The target is an SRPBCC family protein from the Terrabacteria group.

Target sequence: MAGFTLTEWIPRAPHEVFDFITTPGNAPTVMESVQSMVQTTDGPIGVGTRFRETRLMRGKQEHADLEVVDFEANALYAVKNVTEGFVTVYRYSFRPEADGTRVDLVCEVTTSGAKRLMLPLVVAAVKKEDGDHLVKLKQALQT

Starting antibody Fv, numbered sequentially along each chain: VH: QVQLVQSGAEVKKPGASVKVSCKAFGYTFTDYFYHWVRQAPGQGLEWVGWILPKFGSTNYAQKFQGRVTMTRDTSISTAYMELSRLRSDDTAVYYCARNELDRAAFDIWGQGTMVTVSS VL: DIQMTQSPSSVSASVGDRVTIACRASESIGNDLNWYQQRPGKAPQLLIYAASKLASGVPSRFSGSGSGTDFTLTINSLQPEDFATYYCQQYESVPLTFGGGTKLEIK

Folding the sequences together gives this model.
Amino acid sequence: MAGFTLTEWIPRAPHEVFDFITTPGNAPTVMESVQSMVQTTDGPIGVGTRFRETRLMRGKQEHADLEVVDFEANALYAVKNVTEGFVTVYRYSFRPEADGTRVDLVCEVTTSGAKRLMLPLVVAAVKKEDGDHLVKLKQALQT
Amino acid sequence: QVQLVQSGAEVKKPGASVKVSCKAFGYTFTDYFYHWVRQAPGQGLEWVGWILPKFGSTNYAQKFQGRVTMTRDTSISTAYMELSRLRSDDTAVYYCARNELDRAAFDIWGQGTMVTVSS
Amino acid sequence: DIQMTQSPSSVSASVGDRVTIACRASESIGNDLNWYQQRPGKAPQLLIYAASKLASGVPSRFSGSGSGTDFTLTINSLQPEDFATYYCQQYESVPLTFGGGTKLEIK
Repeated sequence: MAGFTLTEWIPRAPHEVFDFITTPGNAPTVMESVQSMVQTTDGPIGVGTRFRETRLMRGKQEHADLEVVDFEANALYAVKNVTEGFVTVYRYSFRPEADGTRVDLVCEVTTSGAKRLMLPLVVAAVKKEDGDHLVKLKQALQT
Repeated sequence: QVQLVQSGAEVKKPGASVKVSCKAFGYTFTDYFYHWVRQAPGQGLEWVGWILPKFGSTNYAQKFQGRVTMTRDTSISTAYMELSRLRSDDTAVYYCARNELDRAAFDIWGQGTMVTVSS
Repeated sequence: DIQMTQSPSSVSASVGDRVTIACRASESIGNDLNWYQQRPGKAPQLLIYAASKLASGVPSRFSGSGSGTDFTLTINSLQPEDFATYYCQQYESVPLTFGGGTKLEIK
């Protein structure tokens, strides 16, 4: 299993941070390469909700389908993507800390077969793309 | 231009070694990993192994284990394949190929290096 | 090791024809199957990845299909520049292996 972790303290209540990050329209403000994120399932966000994410990568639009796999209001949020046989899961946790929220993000990438040898480079690429995600989240909530 | 440029043709005697180079242009060499594939005259393609230049890690086909060494020099964006204890059935064109960043496929190939092993 | 068997080994066809090339894996590889085109005297070039997805810049007359053990490359409306040898390649397990090739000759 390969991945990385991010952590950030944000001077906002947990429900404010949780609601912001779980609103798909906010994705472009907190992930630089994301052009859009649109819910494709009906109803309120919860386990089984799906999104279509569009990113601009090396001058090309690339699409990803995401699924919510863990959801606990104001506490836990996890989304999964499967692309080209790689499974990527972003798992957020939100806990009160002082006058704000401690946000932890765990990114895990898994795959099968010979593709497992690619994991160190894939993780490095994902971290290069999204490694400032929580910093951008903090900035967006302070503006 | 994104490309891979290989060293020139080699003629070797049985028992010798050969080292083929593969230089990357137009992109960041260490963002990718590289395969070596050979093709005997009139024959199909045979995978030799791969190298991950960022970490220096390698994986070789069992057939070549103990005779092949893949290395790199990241300061000149170059991968190398050395094959030792050459025999006549090692005569082939040797290609380096870049693995696509997000996909399990080879998207850029070098022009090939002919290695001829003859007595 | 996973054996990749291509058929036919060669085919002659005319410009405008539809050509189908088969590739069979000795065990299931899911959709981890690539197709390469090699023109005489040149390096191979990627045509199809993940069994059915066109590589960048590849004309839409090329298509790939299949999953598991049986795969097909189809060329619709053959053009003169399609004279080449075509190889399938599995990416499910090390060592990565190629089919024996299919030589396409233009009548």

All structures and outcomes described here are computed predictions, plausible but untested by experiment.

The first design combines heavy N99->Y with heavy R103->N and is predicted to destabilize the complex. In the starting antibody, which serves as the baseline, both residues lie in CDR-H3: N99 grazes target M118, and R103 rests against target E84. The variant cannot be placed reliably on the target, so its contacts are unknown, and neither mutation can be blamed alone.

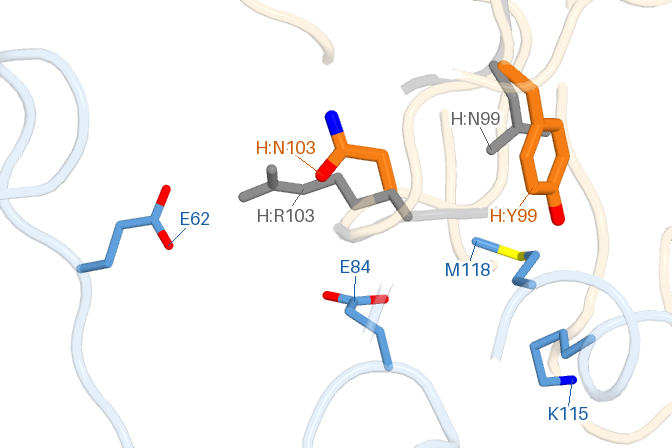
Heavy N99->Y and R103->N overlaid on the baseline pose near target E62, E84, K115 and M118, with old side chains gray, new ones orange and target residues blue. Each close-up shows one of several predicted models, with close polar atoms joined by dashes; the discussion ignores those that don't recur across predictions.

Light Y49->D, a framework mutation, is inferior by the score. The tyrosine lightly contacts target E84, while the variant has no dependable binding geometry. Losing the ring may be the cause, perhaps aggravated by bringing two negative charges together.

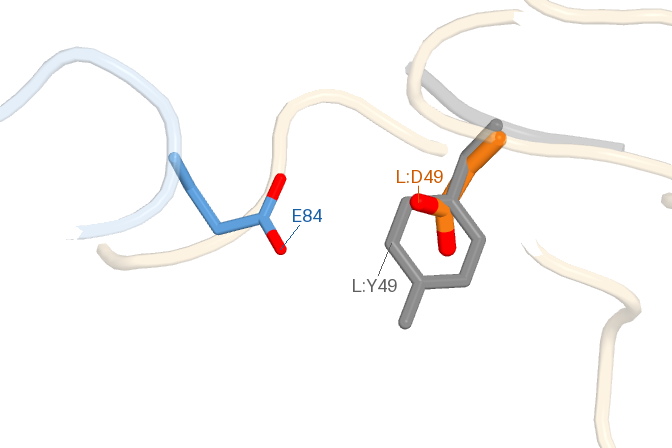
Light Y49->D overlaid on the baseline pose beside target E84.

Pairing heavy N99->I with light Y91->I is predicted to destabilize the complex. Heavy N99 only skims target M118, but light Y91, in CDR-L3, lies against target A114, K115 and M118. Isoleucine may cover this helical patch less well than a broad ring, although the new pose is uncertain and the two mutations cannot be separated.

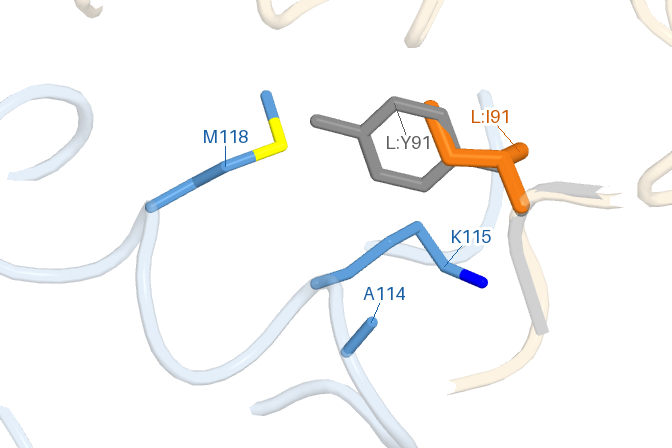
Light Y91->I overlaid on the baseline pose with target A114, K115 and M118.

Heavy D31->T, in CDR-H1, gives an inferior score. The aspartate sits just within reach of target L121 and K128, and the threonine variant has no well-defined placement. A weak attraction to the lysine may be lost along with the charge.

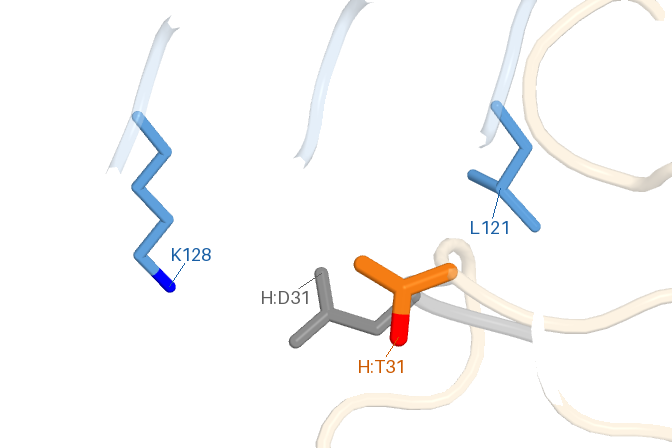
Heavy D31->T overlaid on the baseline pose near target L121 and K128.

With heavy N99->K, the prediction is a less stable complex. The asparagine borders target M118, but where the lysine would sit is unresolved. A longer side chain may not fit here, and a charge would be costly to bury beside methionine.

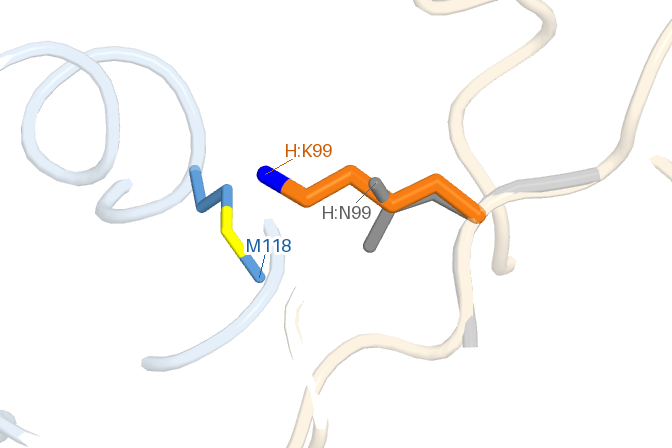
Heavy N99->K overlaid on the baseline pose beside target M118.

Heavy Y32->F leaves the score essentially unchanged and is not kept. Either ring at this CDR-H1 position makes only marginal contact with target L121, which suggests that the hydroxyl contributes little.

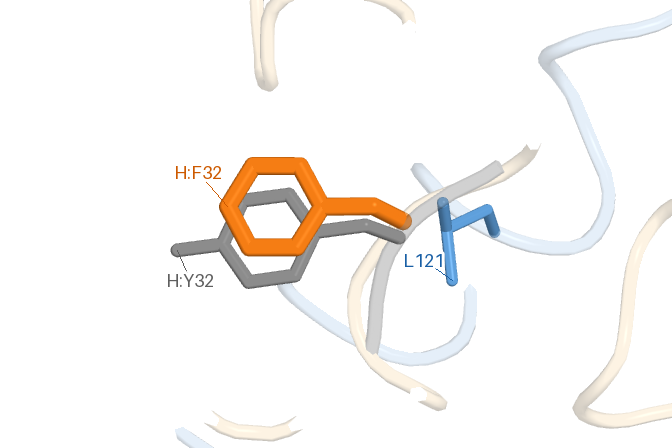
Heavy Y32->F beside target L121.

A design carrying heavy L52->W and heavy E100->D is inferior by the score. In the baseline, L52 of CDR-H2 presses against target L121, and E100 of CDR-H3 brushes target M118. The bulky indole could crowd the target helix, but without a trustworthy pose or a separate test, the shorter acid could also be responsible.

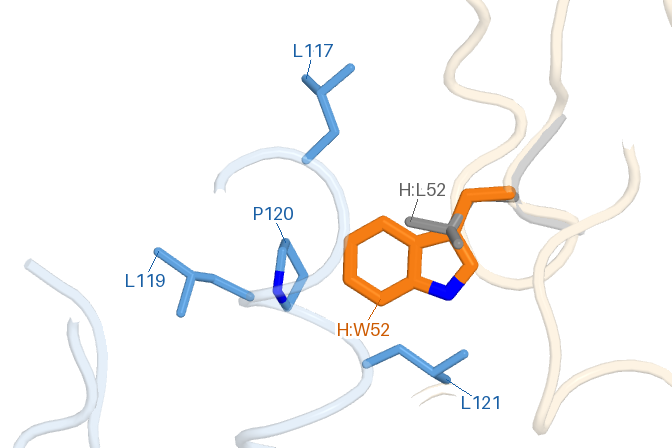
Heavy L52->W overlaid on the baseline pose near target L117, L119, P120 and L121.

In CDR-L1, light D32->R is predicted to destabilize the complex. The aspartate forms a salt bridge with target K115. The variant's geometry is uncertain, but arginine would present a positive charge to that lysine, making repulsion a reasonable inference.

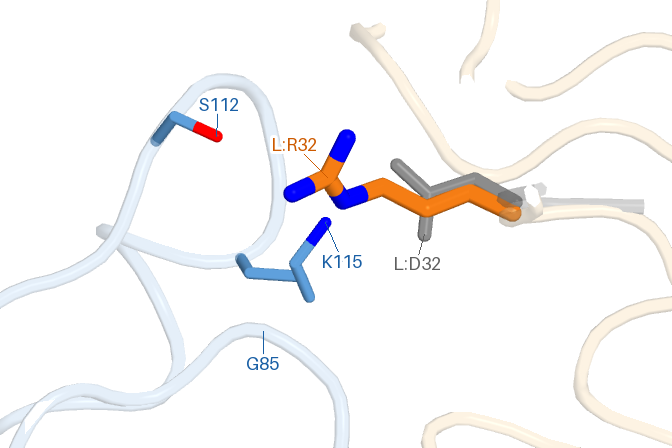
Light D32->R overlaid on the baseline pose near target G85, S112 and K115.

Light E92->W scores as inferior to the baseline. This CDR-L3 residue forms a backbone-to-backbone hydrogen bond with target A114, and no reliable arrangement emerges for the variant. Tryptophan could in principle make the same bond, so the contact alone does not explain the result.

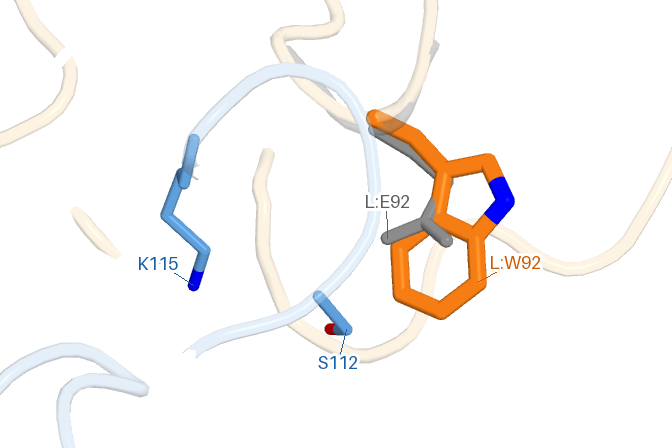
Light E92->W near target S112 and K115.

Heavy N99->Q is predicted to destabilize the complex. Glutamine keeps the amide and adds just one methylene, yet the faint contact with target M118 gives way to an unresolved pose. Designs with tyrosine, isoleucine or lysine here also fare worse, the first two alongside other mutations, so space at this position is probably limited.

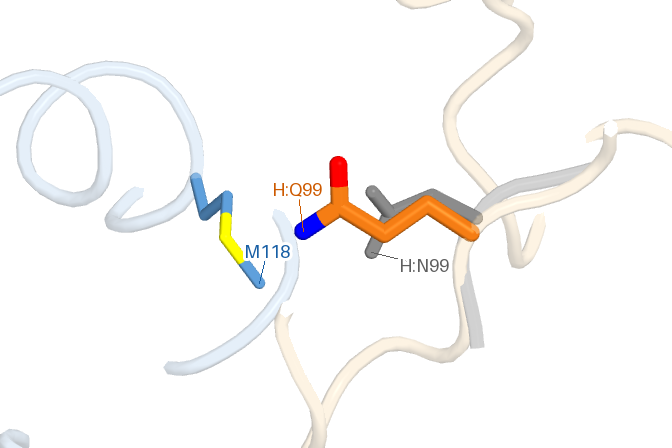
Heavy N99->Q beside target M118.

By the score, light Y49->A is inferior, and the starting antibody remains the baseline. The glancing contact with target E84 looks dispensable, but the variant cannot be positioned with confidence. Since neutral alanine fares poorly as aspartate does, the ring itself seems to matter, possibly as a support for nearby loops.

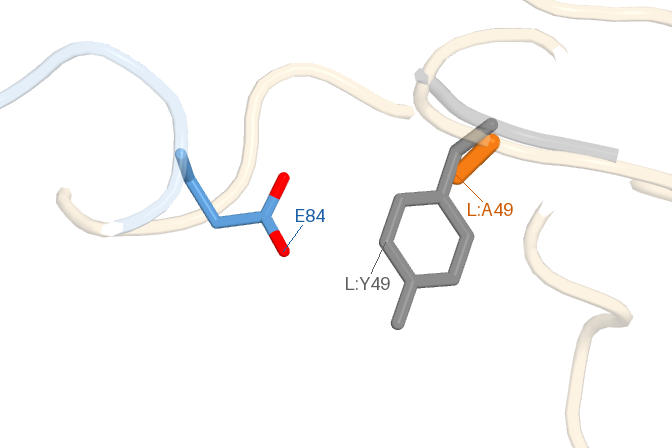
Light Y49->A overlaid on the baseline pose beside target E84.

Heavy A104->L, in CDR-H3, is predicted to stabilize the complex and becomes the baseline. Alanine meets only target K115, whereas leucine spans A114, K115 and M118. Light Y91 gives up its packing against target A114 and M118 in the exchange. The branched hydrocarbon apparently fills this largely nonpolar patch well enough to repay that loss.

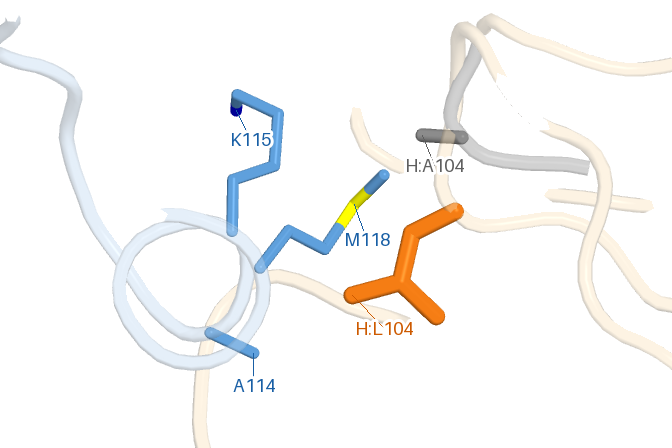
Heavy A104->L with target A114, K115 and M118.

On this baseline, light S93->M makes no appreciable difference to the score and is set aside. Serine and methionine alike only graze target A114 from CDR-L3, so the longer side chain finds no new packing.

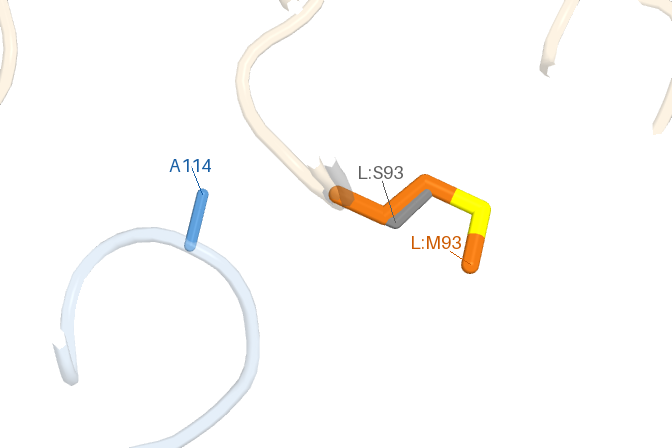
Light S93->M beside target A114.

Heavy D102->Y is superior by the score and is carried forward. The CDR-H3 aspartate makes only tenuous contact with target R58, E84, F86 and M118. Tyrosine settles against target E84, F86 and V122, and neighboring heavy L101 gains packing against target L121 and V122. An aromatic ring probably suits these hydrophobic side chains better, and it removes a negative charge that, in the starting antibody, lies close to target E62.

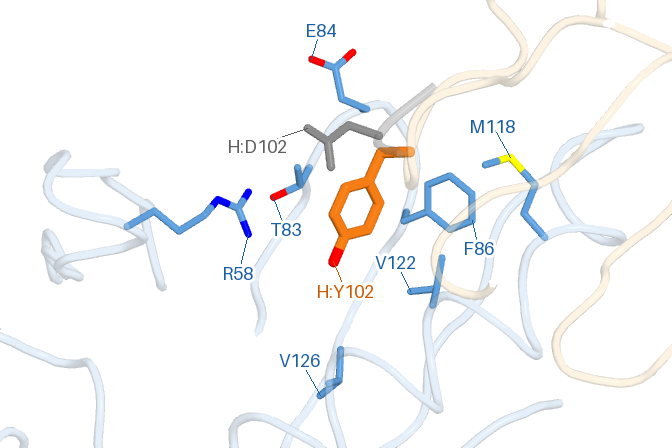
Heavy D102->Y among target R58, E84, F86, M118 and V122.

The mutation heavy F33->G is predicted to stabilize the complex and joins the baseline. Phenylalanine at this CDR-H1 position lies against target L117, M118 and L121, while glycine scarcely reaches M118 and L121. The gains appear elsewhere: heavy L52 now meets target P120, heavy K54 meets target L121, and heavy N99 closes onto target M118. Despite its own contacts, the ring may have been holding the surrounding loops away from the helix.

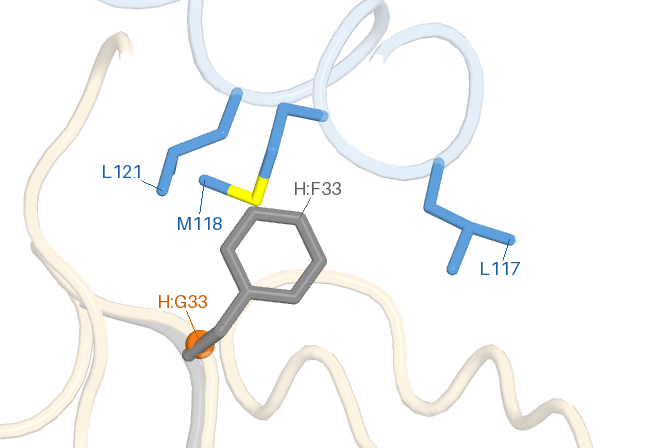
Heavy F33->G with target L117, M118 and L121.

Heavy E100->M yields an inferior score, so glutamate stays. Both side chains only skirt target M118, but the variant loses packing between heavy K54 and target L121, heavy N99 and target M118, and heavy L101 and target V122. The effect seems indirect, perhaps a shift in how CDR-H3 seats the antibody.

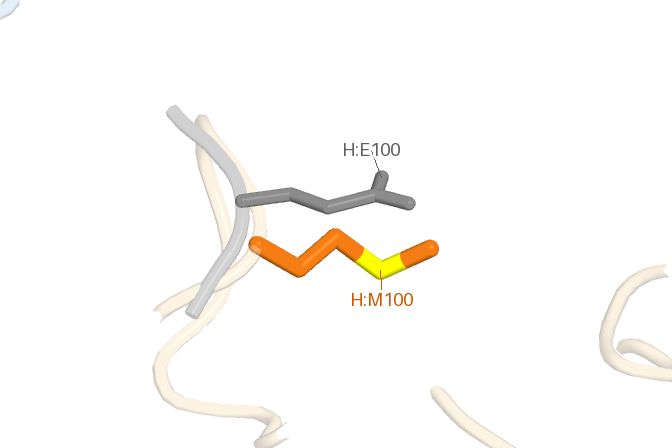
Heavy E100->M, with no target residue near enough to be drawn.

Together, heavy L52->D and light D32->Y are predicted to stabilize the complex, and both are kept. Heavy D52 retains the leucine's contact with target L121 but loses P120. Light Y32 trades the salt bridge to target K115 for packing against the same residue, which light Y91 now also engages, while heavy W50 loses its contact with target M118. Aromatic rings can lie favorably along a lysine's hydrocarbon stem, which may outweigh the losses, but neither mutation can be credited alone.

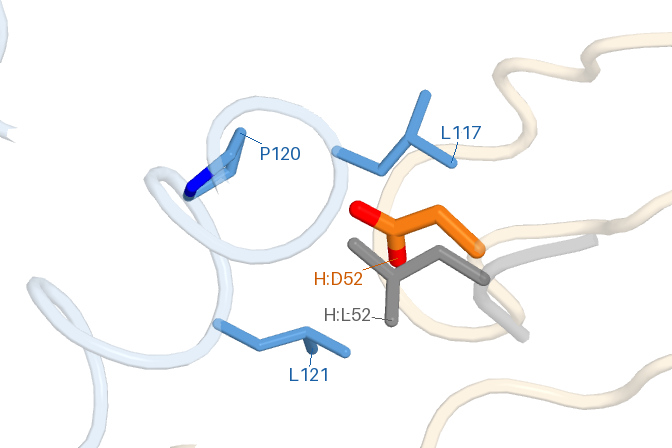
Heavy L52->D near target L117, P120 and L121.

This design is the best overall and is far superior to the starting antibody by the score. It carries heavy F33->G, L52->D, D102->Y and A104->L, together with light D32->Y.

Final sequence: VH: QVQLVQSGAEVKKPGASVKVSCKAFGYTFTDYGYHWVRQAPGQGLEWVGWIDPKFGSTNYAQKFQGRVTMTRDTSISTAYMELSRLRSDDTAVYYCARNELYRLAFDIWGQGTMVTVSS VL: DIQMTQSPSSVSASVGDRVTIACRASESIGNYLNWYQQRPGKAPQLLIYAASKLASGVPSRFSGSGSGTDFTLTINSLQPEDFATYYCQQYESVPLTFGGGTKLEIK

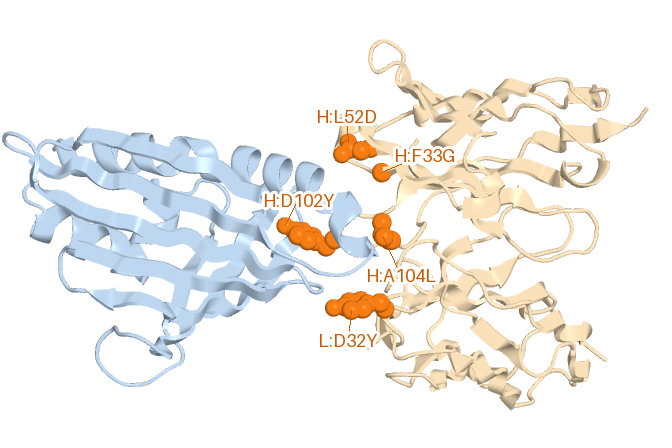
The whole final complex, with the target pale blue, the binder pale orange and the side chains that differ from the start as orange spheres.

The predictions favor a binder that fits closely along the target's mostly helical stretch from A114 to A124. CDR-H3 carries much of this interface, with leucine at heavy 104 against target A114 and M118, leucine at heavy 101 against target L121 and V122, and an aromatic ring at heavy 102 against target E84, F86 and V122. Heavy W50, N59, F55 and K54 extend the coverage over target L117, P120, L121 and A124. Compact residues appear to permit this close approach, namely glycine at heavy 33 and asparagine at heavy 99.

Around that core, the favored design pairs target E84 with positive side chains at heavy 103 and light 53, and target R58 with an acid at heavy 31. Tyrosines at light 32 and 91 meet target K115, light V94 covers target A114 and L117, and the backbone of light E92 hydrogen-bonds to target A114.

The predictions disfavor larger residues at heavy 99, arginine at light 32, removal of the ring at light 49, threonine at heavy 31, methionine at heavy 100 and tryptophan at light 92. Added bulk is favored where it reaches target surface, and it brings no predicted benefit where it merely skims the edge or costs neighboring residues their contacts.